The surface covered by our starting antibody Fv was a largely hydrophobic patch, where a helix, the loop after it and a neighbouring strand meet. The target was a DUF2493 domain-containing protein from Runella. Nobody measured binding; every structure and outcome here was computed.

The target sequence: MRTAIIGTRTANTKHYTQLCKMCDVLATLGGITEVISGGASGADALAERYAKENGLKITVIPADWKTHGKAAGPMRNTEIIEACDQVVALWDGKSTGTADTIRKAKQAGKQVYILRYDETPKVGEQMTLF

The starting Fv: VH: QVQLQQSDAELVKPGASVKISCKASGYTFTFGVMHWVKQKPEQGLEWIGYILVYFGETKYNEKFKGKATLTADKSSSTAYMQLNSLTSEDSAVYFCKMDPPGYWGQGTTLTVSS VL: DIVMTQSQKFMSTSLGNRVSVTCKASQNVNNALAWFQQKPGQSPKTLIYSATKRASGVPDRFTGSGSGTDFTLTINNVQSEDLAEYFCQQFNGNQQTFGGGTKLEIK

Structure prediction before any mutation:
């Protein structure tokens, strides 16, 4: 499946472990043939790292801020959703850009997996590192 | 060091329901997927479905829709499969399998006899 | 559904030999293929995932090859503990299917 990995610009290397575990699970359920990233910092950078480390095809769809100004982000997000079969989102629960992309993905009938990283793990529910 | 411990063998009458459990020991249950597989004596393996534990999302083999219901309890690290409206065709060994890392339970024998 | 065919139901070999178990998909499954070993009276064990990747703890003498529709599990230097049935499984998409199995005997 073509998998868009999206999320908050504040996502960092400690969130990468959770992303990898979930993507590895999804790879066992239908495969991941391609990773699609928005080319920004945070979750988009982690998406590109995952693709590189796993030898996956990567497609980067950056926003054209020079051409489209404030509309560049929303337009790029629409392109990302059109290019994928499913979405994985690293979300702090607050980012409005990530919320917009999640909403668009759901409206397009795409499966969305939201990894909230603003939650404290419960005792005994620790992530396994790769 | 993940181990999957399944519930004991069941002997039941046609028309009954059963709930088979699969308890995981280890840290991977919440971020894993639990599959269920049927094996009849001298026959191959048949995929029943999975539950993606973190999200509670289920997928079923079309042959088992309405027959099987998959659930999970994160707090007890236990997955469940309920089989409804049992017939002799449901007599089999049922396995749970957790991915990753691909560990199998010991199997639960179900015998449906009148 | 994608049908997985293991054309040889039984195979016989001697210790130290090389054997190949084949699996054919009715449709392209890319690399979404796994191999399992089931010894008599035991639950299955995962040998190979993603067509070629050896699961943790599986000896180097087990290798997976192929992609698309034609897949092979090769067992080099066959040992007495390799007496088992071997299954392939495809997981390309929403439905998963197993091959019929190949029983390996060791003489």
């Amino acid at each position: 499946m073509r998998t868009a990995i999206i999320g908050t610009r504040t996502a960092n290397t400690k969130h990468y472990t959770q992303l990898c575990k979930m993507c590895d699970v999804l790879a066992t359920l239908g495969g991941i043939t391609e990773v699609i990233s928005g080319g920004a910092s945070g979750a988009d950078a982690l998406a590109e790292r995952y693709a590189k480390e796993n030898g996956l095809k990567i497609t980067v769809i950056p926003a054209d801020w020079k051409t489209h100004g404030k509309a560049a982000g929303p337009m790029r997000n629409t392109e990302i959703i059109e290019a994928c079969d499913q979405v994985v989102a690293l979300w702090d629960g607050k980012s409005t850009g990530t919320a917009d992309t999640i909403r668009k993905a759901k409206q397009a009938g795409k499966q969305v997996y939201i990894l909230r990283y603003d939650e404290t793990p419960k005792v005994g529910e620790q992530m396994t590192l790769f | 060091q993940v181990q999957l411990q399944q519930s004991d063998a069941e002997l039941v009458k046609p028309g009954a329901s059963v709930k088979i459990s699969c308890k995981a020991s280890g840290y991977t249950f919440t971020f894993g997927v639990m599959h269920w597989v049927k094996q009849k004596p001298e026959q191959g393996l048949e995929w029943i479905g999975y539950i993606l534990v973190y999200f509670g999302e289920t997928k079923y083999n079309e042959k088992f829709k309405g027959k099987a219901t998959l659930t999970a309890d994160k707090s007890s690290s236990t997955a469940y499969m309920q089989l409804n409206s049992l017939t002799s065709e449901d007599s089999a060994v049922y396995f749970c399998k957790m991915d990753p890392p691909g560990y199998w339970g010991q199997g639960t024998t179900l015998t449906v006899s009148s | 559904d994608i049908v997985m065919t293991q054309s040889q139901k039984f195979m016989s070999t001697s210790l130290g030999n090389r054997v190949s178990v084949t699996c054919k998909a009715s449709q392209n499954v890319n690399n979404a293929l796994a191999w399992f070993q089931q010894k008599p009276g035991q639950s299955p064990k995962t040998l190979i995932y993603s067509a070629t990747k050896r699961a943790s703890g599986v000896p180097d003498r087990f290798t997976g090859s192929g992609s698309g529709t034609d897949f092979t599990l090769t067992i080099n230097n066959v040992q007495s503990e390799d007496l088992a049935e071997y299954f392939c499984q495809q997981f390309n998409g929403n439905q998963q299917t197993f091959g019929g199995g190949t029983k390996l005997e060791i003489k």

We'll call the binder's heavy and light chains HC and LC, numbering each sequentially rather than by an antibody scheme. Initially, HC Leu52 and Phe55 lay against target Tyr113, HC Val33 covered target Val25 and Leu29, and LC Phe91 met target Thr28.

## Design 1

Phenylalanine in place of HC Leu52, isoleucine in place of HC Glu57 and tyrosine in place of LC Asn92 gave a better predicted binder. The new phenylalanine kept target Leu29 and Tyr113 and added Met22 and Val25, plausibly filling the greasy patch more completely. The isoleucine traded a hydrogen bond to target Tyr113 for packing, while the tyrosine only grazed target Gly30. All three were carried forward as the current lead.

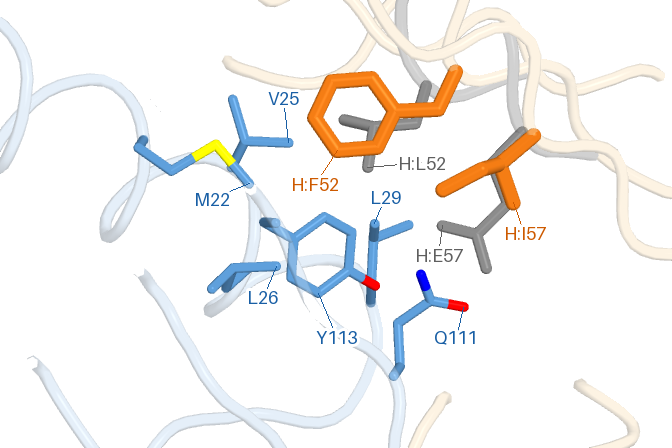
HC Phe52 and Ile57 near target Met22, Val25, Leu29 and Tyr113, with old side chains gray, new ones orange and the target blue. In every panel, a dashed line is a polar contact in that particular model; a bond that most other predictions lack is treated as absent in the text.

## Design 2

With isoleucine in place of both HC Phe29 and HC Thr30, predicted binding was essentially unchanged. HC Ile29 made no lasting contact, and HC Ile30 reached Met127 in the target's tail, apparently to little effect. We kept the current lead.

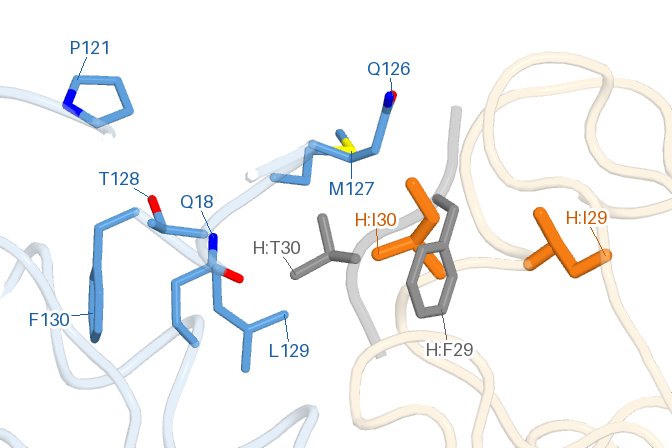
HC Ile29 and Ile30 with target Met127 and Leu129.

## Design 3

Valine in place of both HC Phe55 and HC Ile57, methionine in place of LC Tyr92 and leucine in place of LC Gln96 were together expected to hurt. The binder shifted, HC Val55 lost target Met22 and Ile114, and HC Val57 lost target Tyr113. The valines were probably too short; neither LC mutation added firm contact.

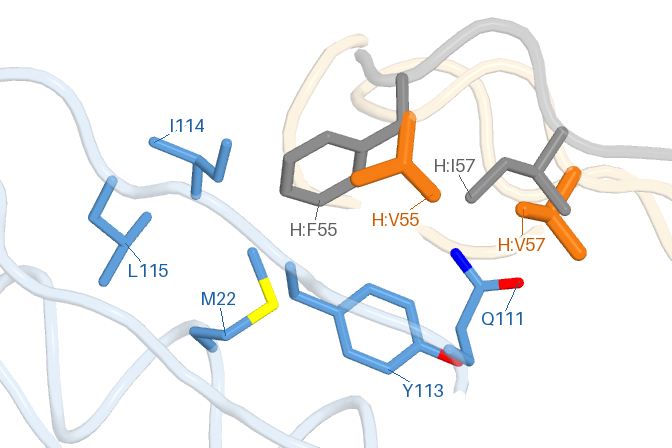
HC Val55 and Val57 with target Met22, Tyr113 and Ile114.

## Design 4

Leucine in place of HC Tyr27, valine in place of HC Phe52 and lysine in place of HC Pro100 greatly reduced predicted binding. No reliable pose emerged. Shrinking the central ring and putting a charge beside target Val25, where the proline had rested, were both plausible causes.

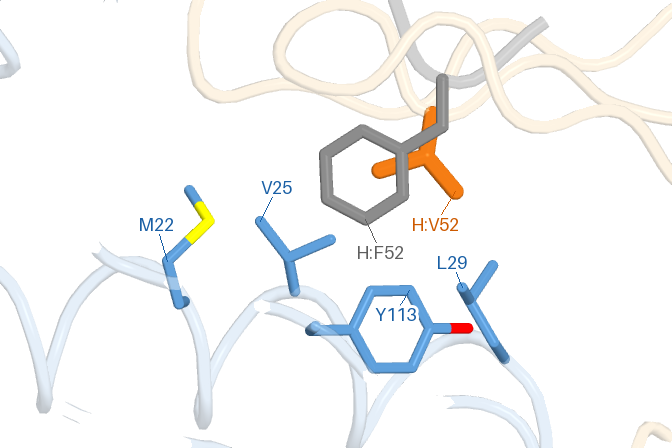
HC Val52 with target Met22, Val25, Leu29 and Tyr113.

## Design 5

We next had arginine in place of HC Phe29, leucine in place of both HC Phe55 and LC Phe91, and valine in place of HC Asp99. Predicted binding hardly moved, so the current lead stayed. HC Leu55 still spanned target Met22 and Tyr113, and HC Val99 still met target Thr28. LC Leu91 lost a backbone hydrogen bond to target Gly30, but HC Lys59 gained a hydrogen bond to target Gln111. Gains and losses may have cancelled.

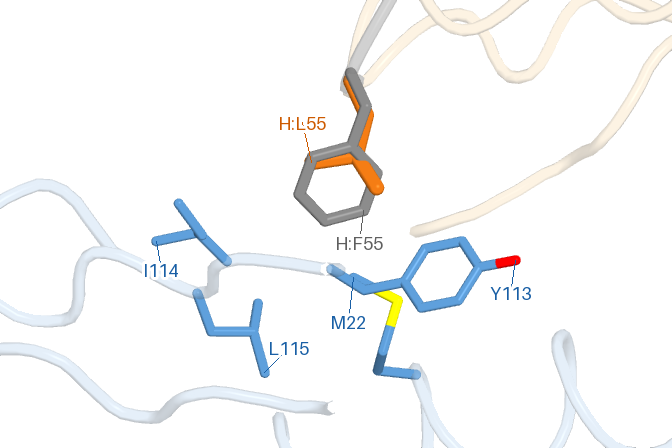
HC Leu55 with target Met22 and Tyr113.

## Design 6

Tyrosine in place of both HC Phe31 and LC Phe91, glutamate in place of HC Asp99 and valine in place of LC Ala32 improved predicted binding. In a shifted pose, LC Val32 covered target Gly30 and Gly31, whose lack of side chains lets a partner approach closely. LC Tyr92 now reached target Thr33, the new HC Tyr31 met target Phe130, and HC Glu99 and LC Tyr91 stayed on target Thr28. No single mutation could be credited, and all four entered the current lead.

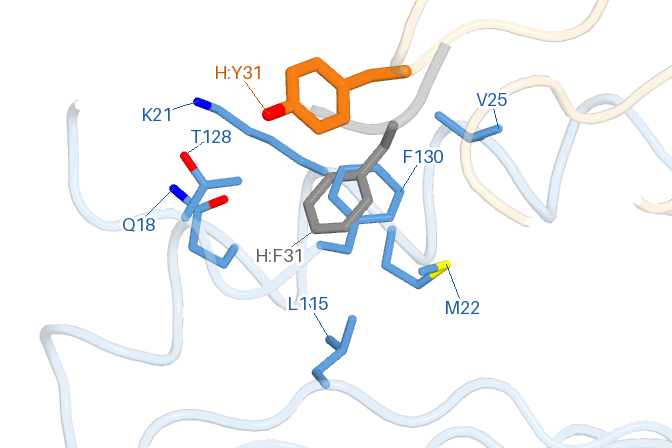
HC Tyr31 with target Lys21, Met22 and Phe130.

## Design 7

Leucine in place of LC Asn30 and serine in place of LC Tyr92 made a poorer predicted binder. The leucine preserved contact with target Thr33, but the small serine lost it, suggesting that the tyrosine's reach was useful.

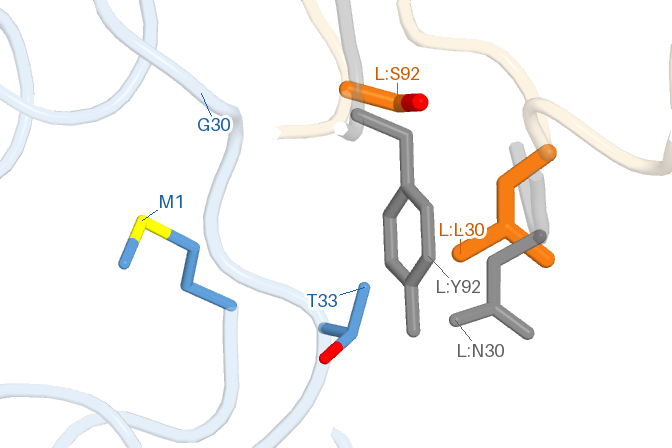
LC Ser92 and Leu30 with target Met1, Gly30 and Thr33.

## Design 8

The design with phenylalanine in place of HC Tyr31, leucine in place of HC Ile57 and alanine in place of LC Val32 was predicted to bind more weakly. Both HC positions kept their partners, whereas the alanine no longer reached target Gly30 and Gly31. That lost packing was the likeliest explanation.

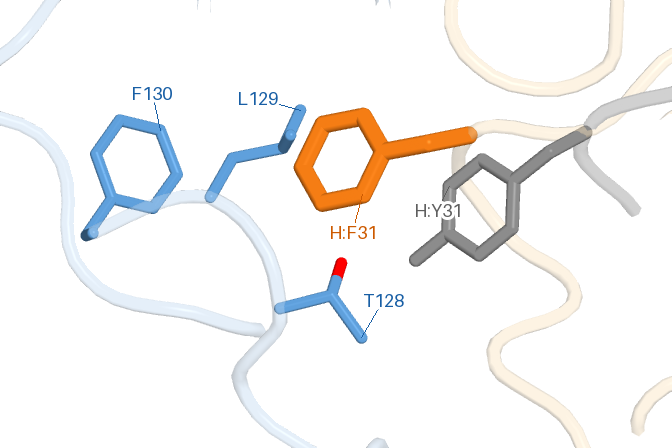
HC Phe31 with target Leu129 and Phe130.

## Design 9

Asparagine in place of HC Phe52, valine in place of HC Phe55, aspartate in place of LC Asn31 and glutamate in place of LC Tyr91 cut predicted binding sharply. The complex could not be modelled with confidence. Three rings that had covered target Met22, Tyr113 and Thr28 were gone, and their small or polar replacements presumably suited this surface poorly.

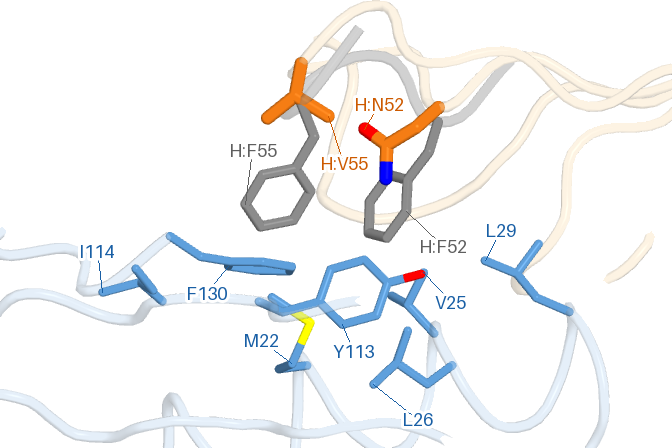
HC Asn52 and Val55, laid onto the earlier pose, near target Met22, Leu29 and Tyr113.

## Design 10

Arginine in place of HC Phe52, phenylalanine in place of HC Pro100 and aspartate in place of LC Tyr92 were expected to hurt badly. The binder's placement was uncertain. Burying arginine among target Met22, Val25 and Leu29 would be costly, though the other mutations could also have contributed.

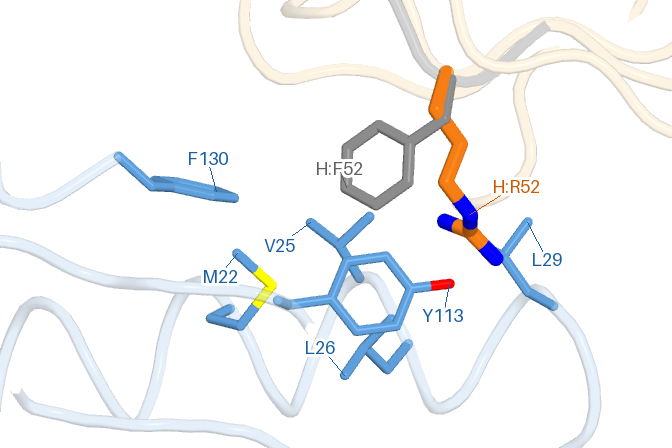
HC Arg52, laid onto the earlier pose, near target Met22, Val25 and Leu29.

## Design 11

With isoleucine in place of HC Val33 and asparagine in place of HC Phe55, we got a much poorer predicted binder. There was no dependable pose. The amide probably could not replace a ring against target Met22 and Tyr113, and the isoleucine might have crowded target Leu29.

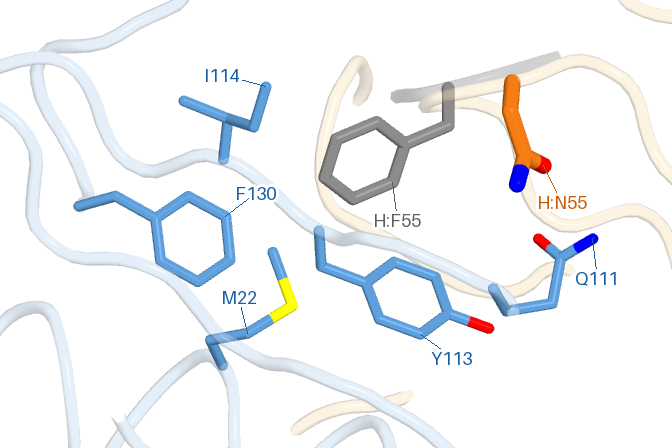
HC Asn55 with target Met22, Tyr113 and Phe130.

## Design 12

Phenylalanine in place of HC Tyr31, isoleucine in place of HC Tyr54 and tryptophan in place of both LC Val32 and LC Tyr91 reduced predicted binding greatly. LC Trp32 moved from target Gly30 toward Ile32, and LC Trp91 even gained a hydrogen bond to the backbone of target Ala27. HC Ile54 gave up only glancing contacts. These changes did not explain so large a drop.

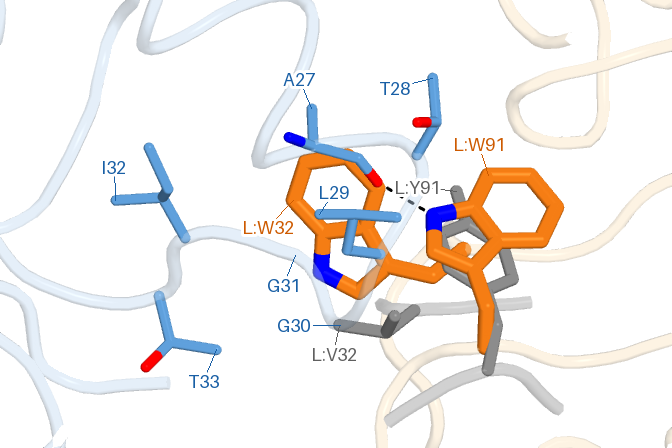
LC Trp91 and Trp32 with target Ala27, Thr28, Gly31 and Ile32.

## Design 13

Phenylalanine in place of HC Tyr31, leucine in place of HC Phe52 and alanine in place of LC Val32 restored three starting residues, and predicted binding was reduced. The pose moved, HC Leu52 lost target Met22, Val25 and Phe130, and LC Ala32 merely brushed target Gly31. Both side chains seemed to underfill their sites.

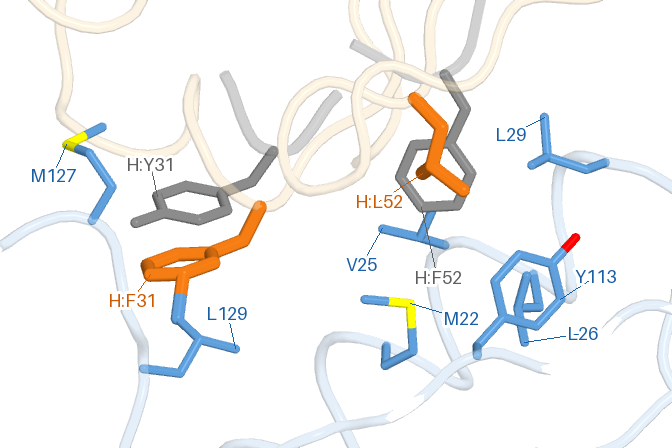
HC Leu52 and Phe31 with target Met22, Val25, Leu29 and Tyr113.

## Design 14

Aspartate in place of HC Phe29 and isoleucine in place of HC Thr58 yielded a design predicted to bind more tightly. The aspartate only skimmed target Lys21 and Phe130, and the isoleucine had no persistent partner. The pose shifted, however: HC Tyr31 left target Phe130, packed against target Gln18 and Lys21, and hydrogen-bonded to that glutamine. The benefit was perhaps indirect, and both mutations joined the current lead.

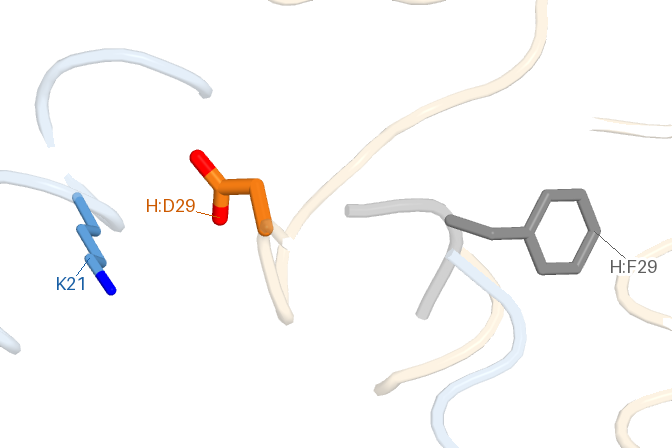
HC Asp29 near target Lys21, with the old binder laid onto the new pose.

## Design 15

Methionine in place of HC Phe55, valine in place of HC Ile57, proline in place of LC Val32 and glutamine in place of LC Tyr91 gave a poorer predicted binder. Both LC positions kept their contacts, but HC Met55 lost target Met22 and HC Val57 lost target Tyr113. Those losses may have outweighed new contacts from HC Asp29 and Tyr54.

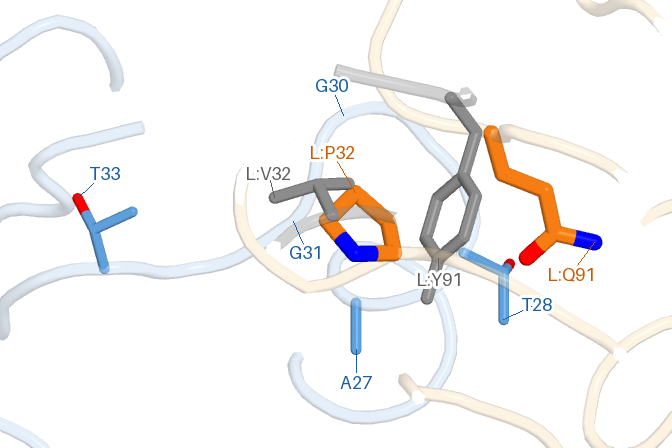
LC Gln91 and Pro32 with target Thr28, Gly30 and Gly31.

## What the target wants

Design 14, combining its mutations with those of designs 1 and 6, was the best overall and a far better predicted binder than the start.

Its sequence: VH: QVQLQQSDAELVKPGASVKISCKASGYTDTYGVMHWVKQKPEQGLEWIGYIFVYFGIIKYNEKFKGKATLTADKSSSTAYMQLNSLTSEDSAVYFCKMEPPGYWGQGTTLTVSS VL: DIVMTQSQKFMSTSLGNRVSVTCKASQNVNNVLAWFQQKPGQSPKTLIYSATKRASGVPDRFTGSGSGTDFTLTINNVQSEDLAEYFCQQYYGNQQTFGGGTKLEIK

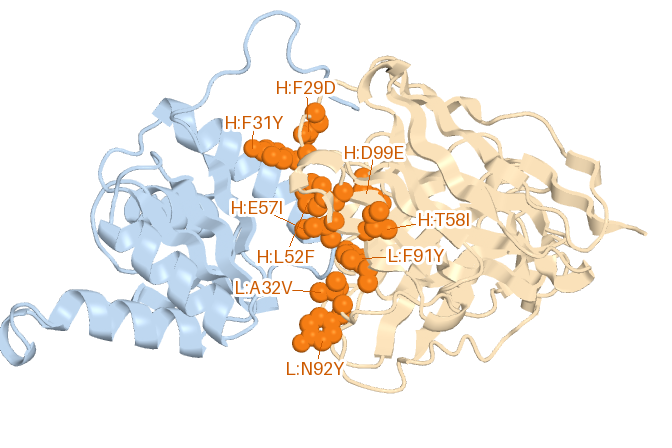
The final complex, with the target pale blue, the binder pale orange and changed side chains as orange spheres.

Although mutations always came in groups, the predictions favored a hydrophobic core: phenylalanine at HC52 over target Met22, Val25, Leu29 and Tyr113, phenylalanine or perhaps leucine at HC55, and isoleucine at HC57. HC Val33 and Tyr50 also covered target Leu29, and HC Pro100 rested on target Val25.

At the edges, they favored tyrosine at HC31 for packing and hydrogen bonding to target Gln18, valine at LC32 against the target's glycine pair, and tyrosines at LC91 and LC92. Designs with small, polar or charged residues at HC52 or HC55, valine at HC57, a return to alanine at LC32, or paired tryptophans at LC32 and LC91 were all predicted to bind more weakly than the lead they came from.